# Fitting an antibody to a helix-turn-helix protein

The surface this antibody covers is a patch of short helices and connecting loops on a bacteriophage CI repressor helix-turn-helix domain protein from Kordia. It mixes hydrophobic side chains with exposed backbone, amides and positive charges.

Target sequence: MNDRFKIAIKNSDLSTQKVAESIGLKANTLRKALLRNSLNDGYLILIEQNCGISRKWLKDGVKPIFVDSKENIIKRLIEQNTLEALDKFEKEKIIAYILLKEAEFLKIPAFQSLIDKIKVSAKISDIINRK

Starting antibody Fv: VH: EVQLVESGGGLIQPGGSLRLSCVVSGFTFSSSIMSWIRQAPGKGLEWVSVIHNVDVTFYADSVKGRFTISRDSSQNTLYLQMNSLRAEDTAVYYCARLNLHLDAWGQGTLVTVSS VL: DIQMTQSPSPLSASVGDRVTITCQASQDDDDDLNWYQQKPGKAPKLLIHDAKKLHAGVPSRFSGSGSGTDFTFTISSLQPEDIATYYCQQRDLDSITFGGGTKVEIK

The two are predicted to dock like this:
């Protein structure tokens, strides 16, 4: 397990310290558990969910090493902190920001997909309410 | 200021169920690791359960399968669902924050399991 | 499974005395040993973490030492407000273990 963890760290912007912090352990505790092969499935799930290192890779050496690309792992760490911050804002303020930045949001393909879903729902509603 | 306030304790018969709550303030609850610790009257401290920022939980062997730790981050509330209660579950139950160590504690809520 | 043996229990001492409490762990856990104070009728309070690091706001008369499996908690000059039960605690990955406690009383 320790060698597979080191391969994952070397091929990412993660460190043993950053992984340990994300799962609520001291770095030395994580190092000892990796060396002793004593990480339980709960901690393997935490490492996968918070850092993107595949638990199948750590446990059994089954590729891929990451459940996401290195870039997506970094973006997910940033987005998780951002999502927690956004959840504290009133939804009306988030909507106001989107409206202020409308042109920028309209360029995003995922936002276009949301708009298309809303249009379909409204069209179905109009058909049902024929009068 | 960090505050943790437990509630939901009381008298229950063996085999009964009870849910404890812990309302927290003064820190970011949704990303925090939270724990329940209990103390039987006149006895020492015993760890019960821990919950991480995702749905990963750990339990002491004495409560595994009977107790469920959970949280509602929108309400800043930690829960302990206690089922199939036994006389040995009689204790003051504390909620605590685990920030590498148990650095903040509530005042506790008493659970008495008596026939 | 970590097992913790804490001694002495109980302990009586006079104001101004040096008080020493020991904690022996069944396994070495990289000095991840913490000390807590519980005054009568109150919740526990963290005093020392990582065997020897004083938690914020804790008076300097409290100290910790030791390594491996053998740890010592010291009150350099016992004060009346130090009447409490003291617990050592260690953490394994997914479990937390407390010592049996040492009740400190003043003569």
């Amino acid at each position: 397990m320790n060698d597979r963890f080191k391969i994952a760290i070397k091929n990412s912007d993660l460190s043993t310290q950053k992984v340990a912090e994300s799962i609520g352990l001291k770095a030395n505790t994580l190092r000892k558990a990796l060396l002793r092969n004593s990480l339980n499935d709960g901690y393997l799930i935490l490492i996968e969910q918070n850092c993107g290192i595949s638990r199948k890779w750590l446990k059994d050496g089954v590729k891929p090493i990451f459940v996401d690309s290195k870039e997506n792992i970094i973006k997910r760490l940033i987005e998780q902190n951002t999502l927690e911050a956004l959840d504290k804002f009133e939804k009306e303020k988030i909507i106001a920001y989107i409206l202020l930045k409308e042109a920028e949001f309209l360029k995003i393909p995922a936002f276009q997909s949301l708009i298309d879903k809303i249009k379909v729902s409204a069209k179905i509603s109009d058909i049902i309410n024929r009068k | 200021e960090v505050q943790l306030v437990e509630s939901g304790g009381g008298l229950i018969q063996p085999g009964g169920s009870l849910r404890l709550s812990c309302v927290v303030s003064g820190f970011t609850f949704s990303s925090s690791i939270m724990s329940w610790i209990r103390q039987a009257p006149g006895k020492g401290l015993e760890w019960v359960s821990v919950i991480h920022n995702v749905d990963v939980t750990f339990y002491a062997d004495s409560v595994k399968g009977r107790f469920t730790i959970s949280r509602d981050s929108s309400q800043n509330t930690l829960y302990l669902q206690m089922n199939s209660l036994r006389a040995e579950d009689t204790a003051v139950y504390y909620c605590a924050r685990l920030n590498l160590h148990l650095d903040a504690w509530g005042q506790g809520t008493l659970v008495t399991v008596s026939s | 499974d970590i097992q913790m043996t804490q001694s002495p229990s109980p302990l009586s001492a006079s104001v101004g005395d040096r008080v020493t409490i020991t904690c022996q762990a069944s396994q070495d856990d990289d000095d991840d040993l913490n000390w807590y104070q519980q005054k009568p009728g109150k919740a526990p309070k963290l005093l020392i973490h990582d065997a020897k690091k004083l938690h914020a706001g804790v008076p300097s008369r409290f100290s910790g030492s030791g390594s491996g499996t053998d740890f010592t908690f010291t009150i350099s000059s016992l004060q009346p407000e130090d009447i409490a039960t003291y617990y050592c605690q260690q953490r394994d990955l997914d479990s937390i273990t407390f010592g049996g406690g040492t009740k400190v009383e003043i003569k």

Residues are numbered sequentially along each chain. Every structure and outcome here is computed, so each verdict comes from a prediction and not an experiment.

At the outset, the heavy-chain loop CDR-H2 rests on target G42, Y43, I45 and L46, while CDR-H3 meets target L25 and K26. Light-chain aspartates form salt bridges with K26, and CDR-L3 reaches target G24, L39, N40 and Y43. Each mutant is made from, and compared with, the baseline: the best design so far.

## The third loops of both chains

What does light-chain S95I, in CDR-L3, do?

It is predicted to be helpful and becomes the baseline. Neither the serine nor the isoleucine holds a steady contact with the target, and nearby light-chain L93 loses its packing on target A33. The contacts do not explain the gain, though an effect on loop shape is possible.

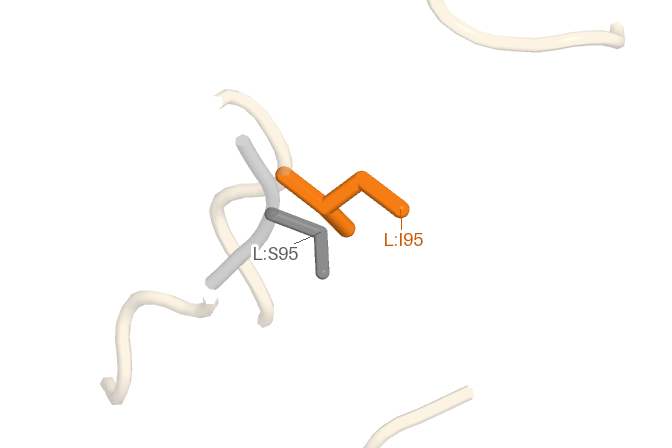
Light-chain S95I has no target residue close enough to draw; close-ups show old side chains in gray, new ones in orange and target residues in blue. In every panel, a dashed line is a polar contact in that particular model; the text goes by what most predictions agree on, which may be fewer bonds.

How does heavy-chain H52I/L100Y fare together with light-chain D29Q?

Predicted affinity is far lower, and the complex cannot be modelled with confidence. In the baseline, heavy-chain H52 lies against target Y43 and L46, and heavy-chain L100 against L25 and K26; light-chain D29 has no lasting partner. Two packing sites change at once, so neither can be blamed alone.

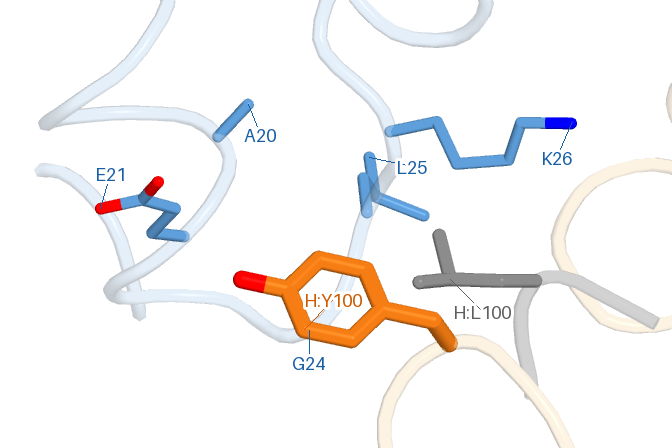
Heavy-chain L100Y is shown with target A20, E21, G24, L25 and K26.

What happens with heavy-chain L100H alone?

This mutant is predicted to bind worse. The histidine still touches target L25 but gives up K26, and light-chain D30 loses its hydrogen bond to target N28. Leucine probably suits the greasy L25 side chain and the hydrocarbon stem of K26 better than a flat, polar ring does.

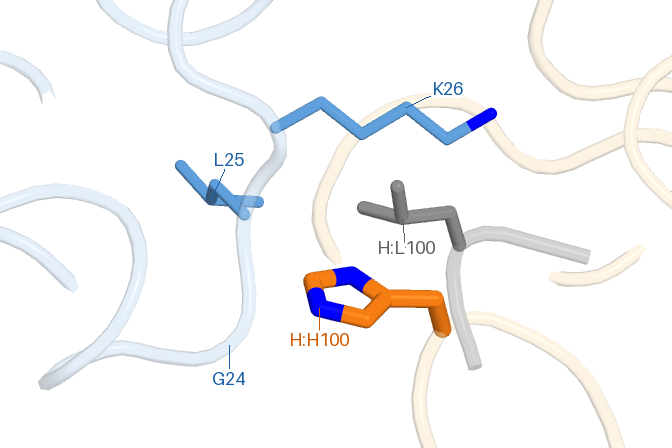
Heavy-chain L100H appears beside target G24, L25 and K26.

## Around target Y43

Consider heavy-chain V54I with light-chain R91Q/L93G: how does it compare?

It is far inferior by the score, with no reliable placement on the target. In the baseline, heavy-chain V54 touches target Q49, and light-chain R91 hydrogen-bonds to Y43 and the G24 backbone. Light-chain L93 nestles among target L25, L39 and Y43, its backbone also bonding to Y43. Glycine removes that side chain and may loosen the loop, but its share of the loss is unknown.

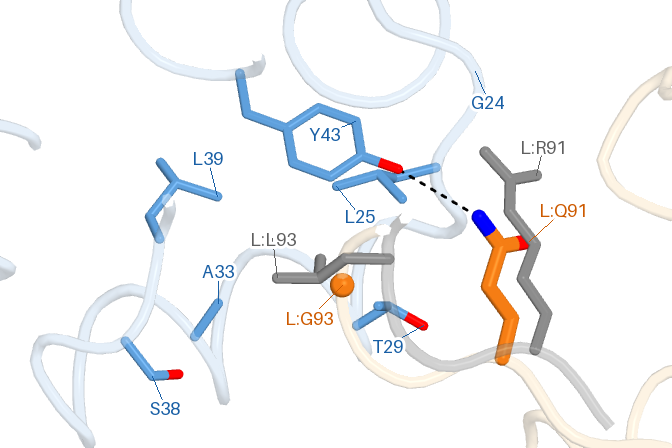
Light-chain R91Q/L93G is shown with target G24, L25, T29, A33, S38, L39 and Y43.

What is the effect of heavy-chain I33L/F58H/L100Y?

Predicted affinity is lower, and the antibody shifts on the target. Heavy-chain residue 33 goes from grazing target I23 and G24 to grazing Y43. Heavy-chain H58 trades the phenylalanine's packing on G42 and Y43 for contact and a hydrogen bond with N40, while heavy-chain Y100 covers G24 and L25 but misses K26. Neighboring CDR-H2 residues also exchange partners. The new hydrogen bond apparently cannot make up for the rearranged packing.

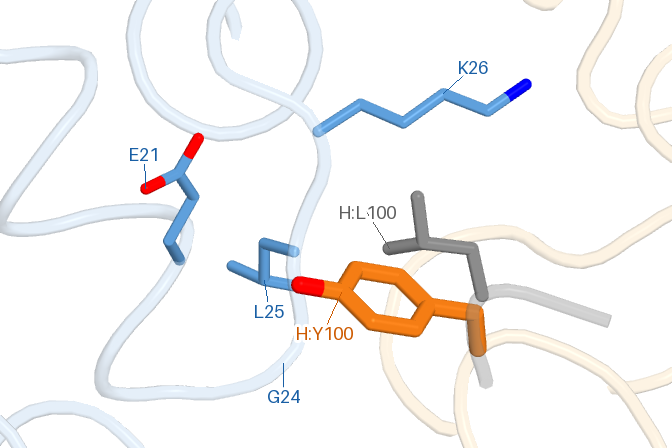
Heavy-chain L100Y is drawn with target E21, G24, L25 and K26.

Where does light-chain D29I/L93N leave the design?

The pair is predicted to be very harmful, and no dependable complex emerges. Light-chain D29 has no steady contact to lose, whereas light-chain L93 packs against target L25, L39 and Y43. Replacing it with a polar amide may be costly in this setting, but an effect of the isoleucine on CDR-L1 cannot be excluded.

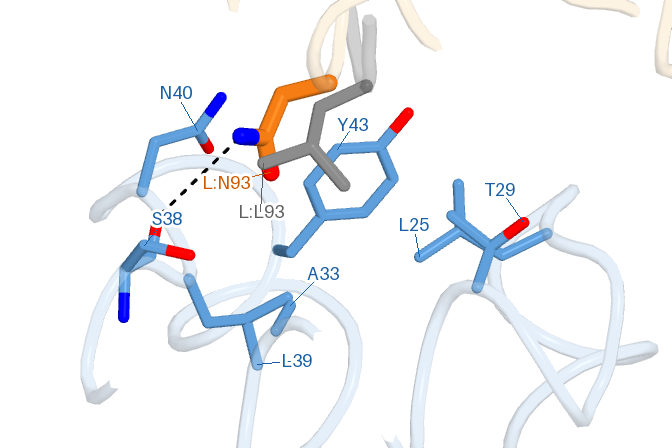
Light-chain L93N sits among target L25, T29, A33, S38, L39, N40 and Y43.

What about heavy-chain S30G with light-chain R91Q/I95S?

This mutant is predicted to bind far worse, and its position is uncertain. Of the three original residues, only light-chain R91 steadily engages the target, at G24 and Y43. The mutant also undoes the favorable substitution at light-chain 95, so several costs may add up.

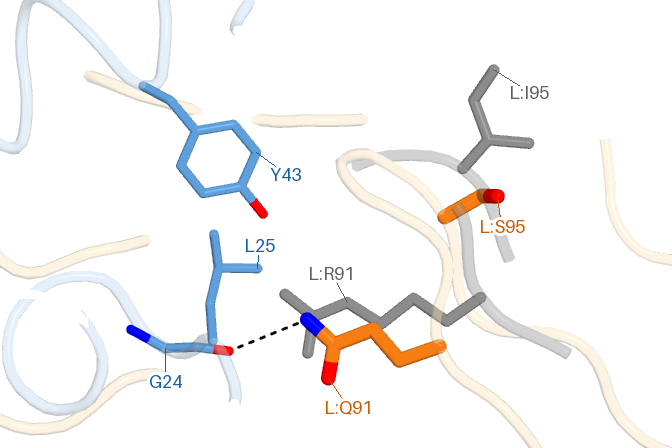
Light-chain R91Q/I95S is shown with target G24, L25 and Y43.

How does heavy-chain N53W combine with light-chain D32E/R91P?

Predicted affinity is much lower, with no trustworthy pose. All three substitutions alter polar links: heavy-chain N53 to target N50, light-chain D32 to K26, and light-chain R91 to G24 and Y43. Tryptophan adds bulk, glutamate carries its charge farther out, and proline cannot donate a hydrogen bond. Any of these could contribute.

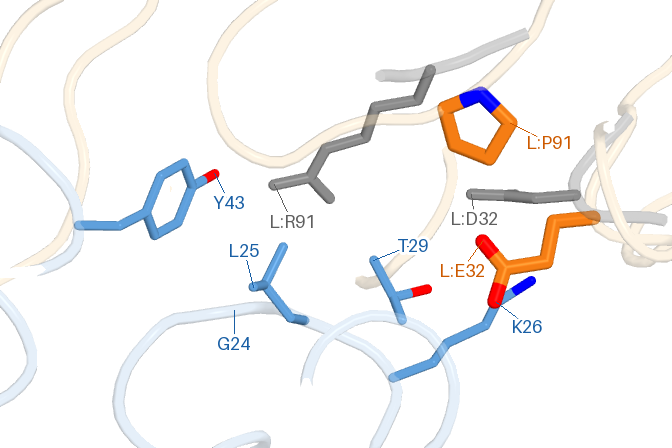
Light-chain D32E/R91P, laid onto the baseline pose, is shown with target G24, L25, K26, T29 and Y43.

What does light-chain R91Q do by itself?

It is predicted to be harmful. Both of the arginine's hydrogen bonds, to target Y43 and the G24 backbone, disappear, and the glutamine only brushes Y43. With the surrounding residues unchanged, the shorter side chain seems unable to reach these partners.

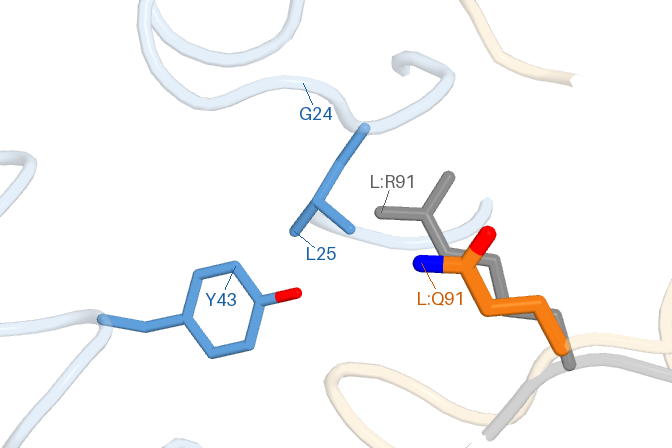
Light-chain R91Q is drawn near target G24, L25 and Y43.

And heavy-chain V56I with light-chain D29N/R91K?

The combination is inferior by the score and cannot be placed confidently. Heavy-chain V56 normally fits against target G42, I45 and L46, where an extra carbon might crowd it. Lysine keeps the charge of light-chain R91 but lacks its broad, hydrogen-bonding tip, and light-chain D29 has no stable contact. Even conservative substitutions can be costly together.

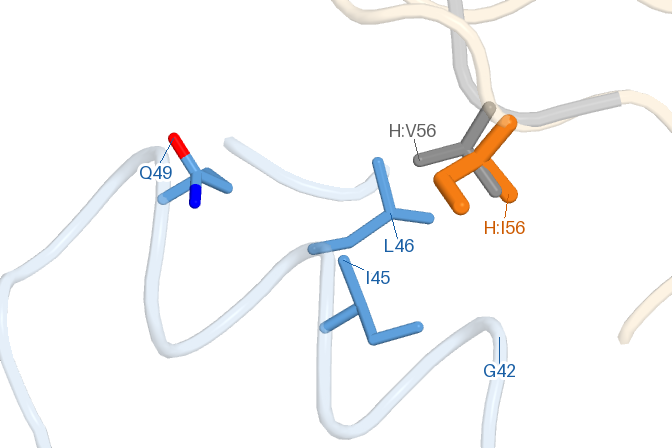
Heavy-chain V56I faces target G42, I45, L46 and Q49.

## The light-chain loops and target N28 to N40

How does light-chain D30F/R91Q/L93N perform?

It is predicted to bind better and takes over as the baseline. Light-chain F30 gives up the aspartate's salt bridge with target K32, but lies along N28, K32 and L35 and bonds to N28 through its backbone. Light-chain Q91 loses G24, yet packs on T29, hydrogen-bonds to Y43 and makes a backbone bond to K32. Light-chain N93 leaves L25 and Y43, packing on L39 and N40 and bonding to the backbone of S38 and N40. Heavy-chain I33, H52 and F58 gain contacts with target G24, I23 and N40 respectively, while heavy-chain V54 loses Q49.

R91Q is unfavorable alone, and L93N has appeared in a poor mutant. The three substitutions therefore seem to depend on one another, and none can take sole credit.

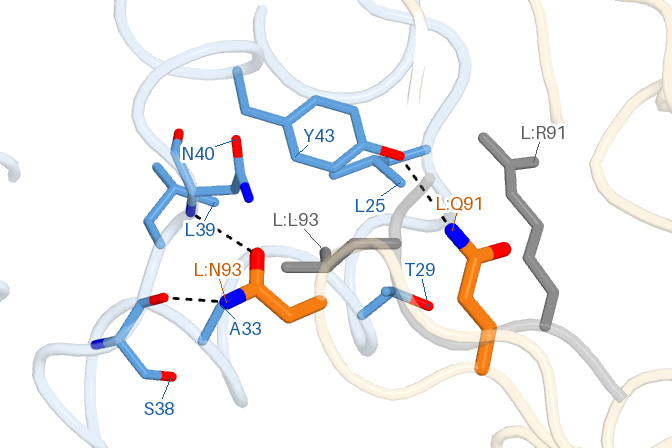
Light-chain R91Q/L93N is shown with target L25, T29, A33, S38, L39, N40 and Y43.

What follows from light-chain F30H/N93S?

Predicted affinity is far lower, and the model finds no convincing pose. Histidine offers a smaller, more polar ring to target N28, K32 and L35. Serine may be too short to reproduce the asparagine's bonds to the target S38 and N40 backbone. The two effects cannot be separated.

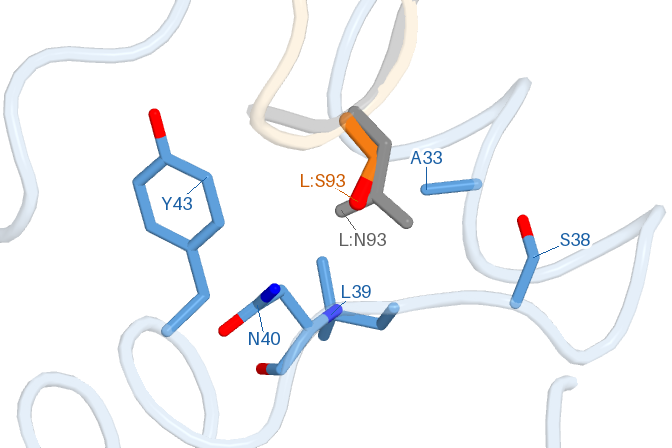
Light-chain N93S, laid onto the baseline pose, appears with target A33, S38, L39, N40 and Y43.

How does heavy-chain S31T/L100F with light-chain D92N compare?

It is predicted to be very harmful, leaving the binding mode unresolved. Heavy-chain S31 has no steady partner. The other substitutions put a rigid ring where heavy-chain L100 meets target L25 and K26, and remove the charge that pairs light-chain D92 with target R36. Either is a plausible cause.

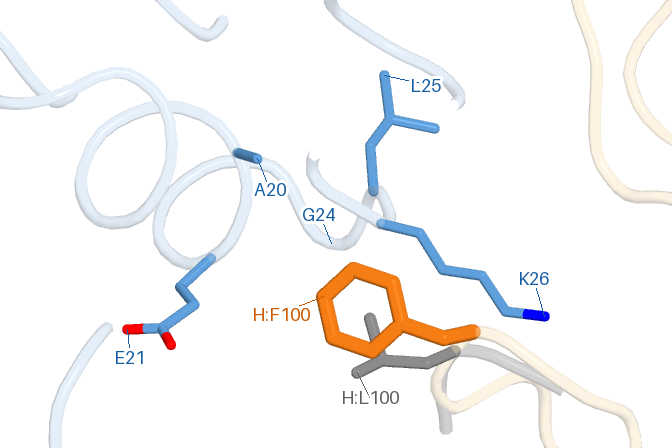
Heavy-chain L100F, laid onto the baseline pose, is shown with target A20, E21, G24, L25 and K26.

What does light-chain F30W change?

The mutant is predicted to bind worse. Tryptophan keeps the packing on target N28, K32 and L35 and adds R31, but the backbone bond to N28 goes. Target K32 also loses a salt bridge from light-chain D29 and a backbone bond from light-chain Q91. The larger ring appears to gain surface at the expense of polar links.

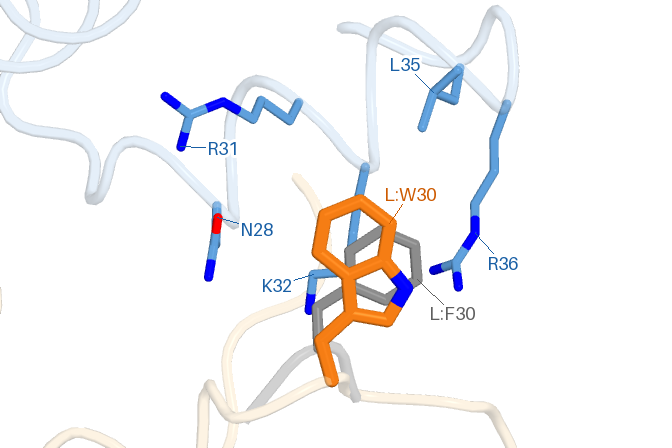
Light-chain F30W is shown with target N28, R31, K32, L35 and R36, with the old binder laid onto the new pose.

## The heavy-chain loops

What comes of heavy-chain T57A/H101K?

This mutant is superior by the score and is carried forward as the baseline. Neither new residue steadily touches the target, and the old histidine only skims target K26. Elsewhere, light-chain Q27 and the backbone of light-chain D28 gain hydrogen bonds to target K32, and light-chain D32 packs on K26. Heavy-chain I33 loses target G24, and heavy-chain H52 loses I23 and Y43. The benefit looks indirect and cannot be assigned to either substitution.

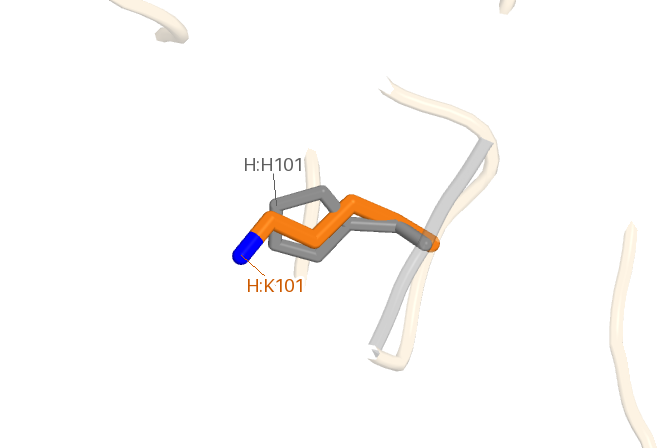
Heavy-chain H101K is shown with the old binder laid onto the new pose and no target residue close enough to draw.

How does heavy-chain F58Y/L100G fare with light-chain D32E?

Predicted affinity is far lower, with no credible docked arrangement. Tyrosine adds a hydroxyl where heavy-chain F58 meets target N40, G42 and Y43. Glycine removes the side chain covering target G24, L25 and K26, and glutamate lengthens light-chain D32, another partner of K26. Disturbing K26 from both chains may explain the drop.

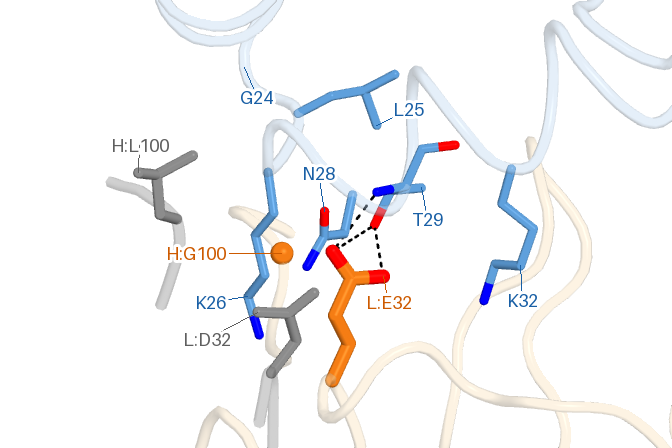
Light-chain D32E and heavy-chain L100G are shown with target G24, L25, K26, N28, T29 and K32.

## The whole interface

The best design carries heavy-chain T57A/H101K and light-chain D30F/R91Q/L93N/S95I. It is predicted to bind far better than the starting antibody, with a confidently modelled interface.

Final sequences: VH: EVQLVESGGGLIQPGGSLRLSCVVSGFTFSSSIMSWIRQAPGKGLEWVSVIHNVDVAFYADSVKGRFTISRDSSQNTLYLQMNSLRAEDTAVYYCARLNLKLDAWGQGTLVTVSS VL: DIQMTQSPSPLSASVGDRVTITCQASQDDFDDLNWYQQKPGKAPKLLIHDAKKLHAGVPSRFSGSGSGTDFTFTISSLQPEDIATYYCQQQDNDIITFGGGTKVEIK

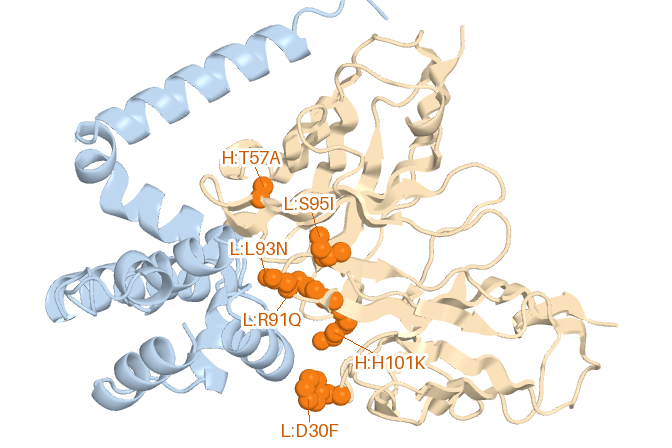
The final complex shows the target in pale blue, the binder in pale orange and side chains that differ from the start as orange spheres.

## What this target wants

The predictions favor hydrophobic cover at two sites: heavy-chain L100 on target G24 to K26, and heavy-chain V56 and F58 on the helix bearing G42, Y43, I45 and L46. Every mutant that replaces L100 ranks lower, although only histidine is tested alone.

Around these patches, the favored design is polar. Light-chain D32 and D50 flank target K26, light-chain Q27, D28 and D92 engage K32, and heavy-chain N53 and D55 bond to Q49. Light-chain F30 rests on target N28, Q91 bonds to Y43, and N93 and D94 hold the S38 to N40 loop.

The predictions favor adopting light-chain F30, Q91 and N93 as a set, and keeping light-chain I95 and the heavy-chain A57/K101 pair despite their lack of steady contacts. They argue against rings or glycine at heavy-chain 100, tryptophan at light-chain 30, and replacing light-chain R91 in isolation.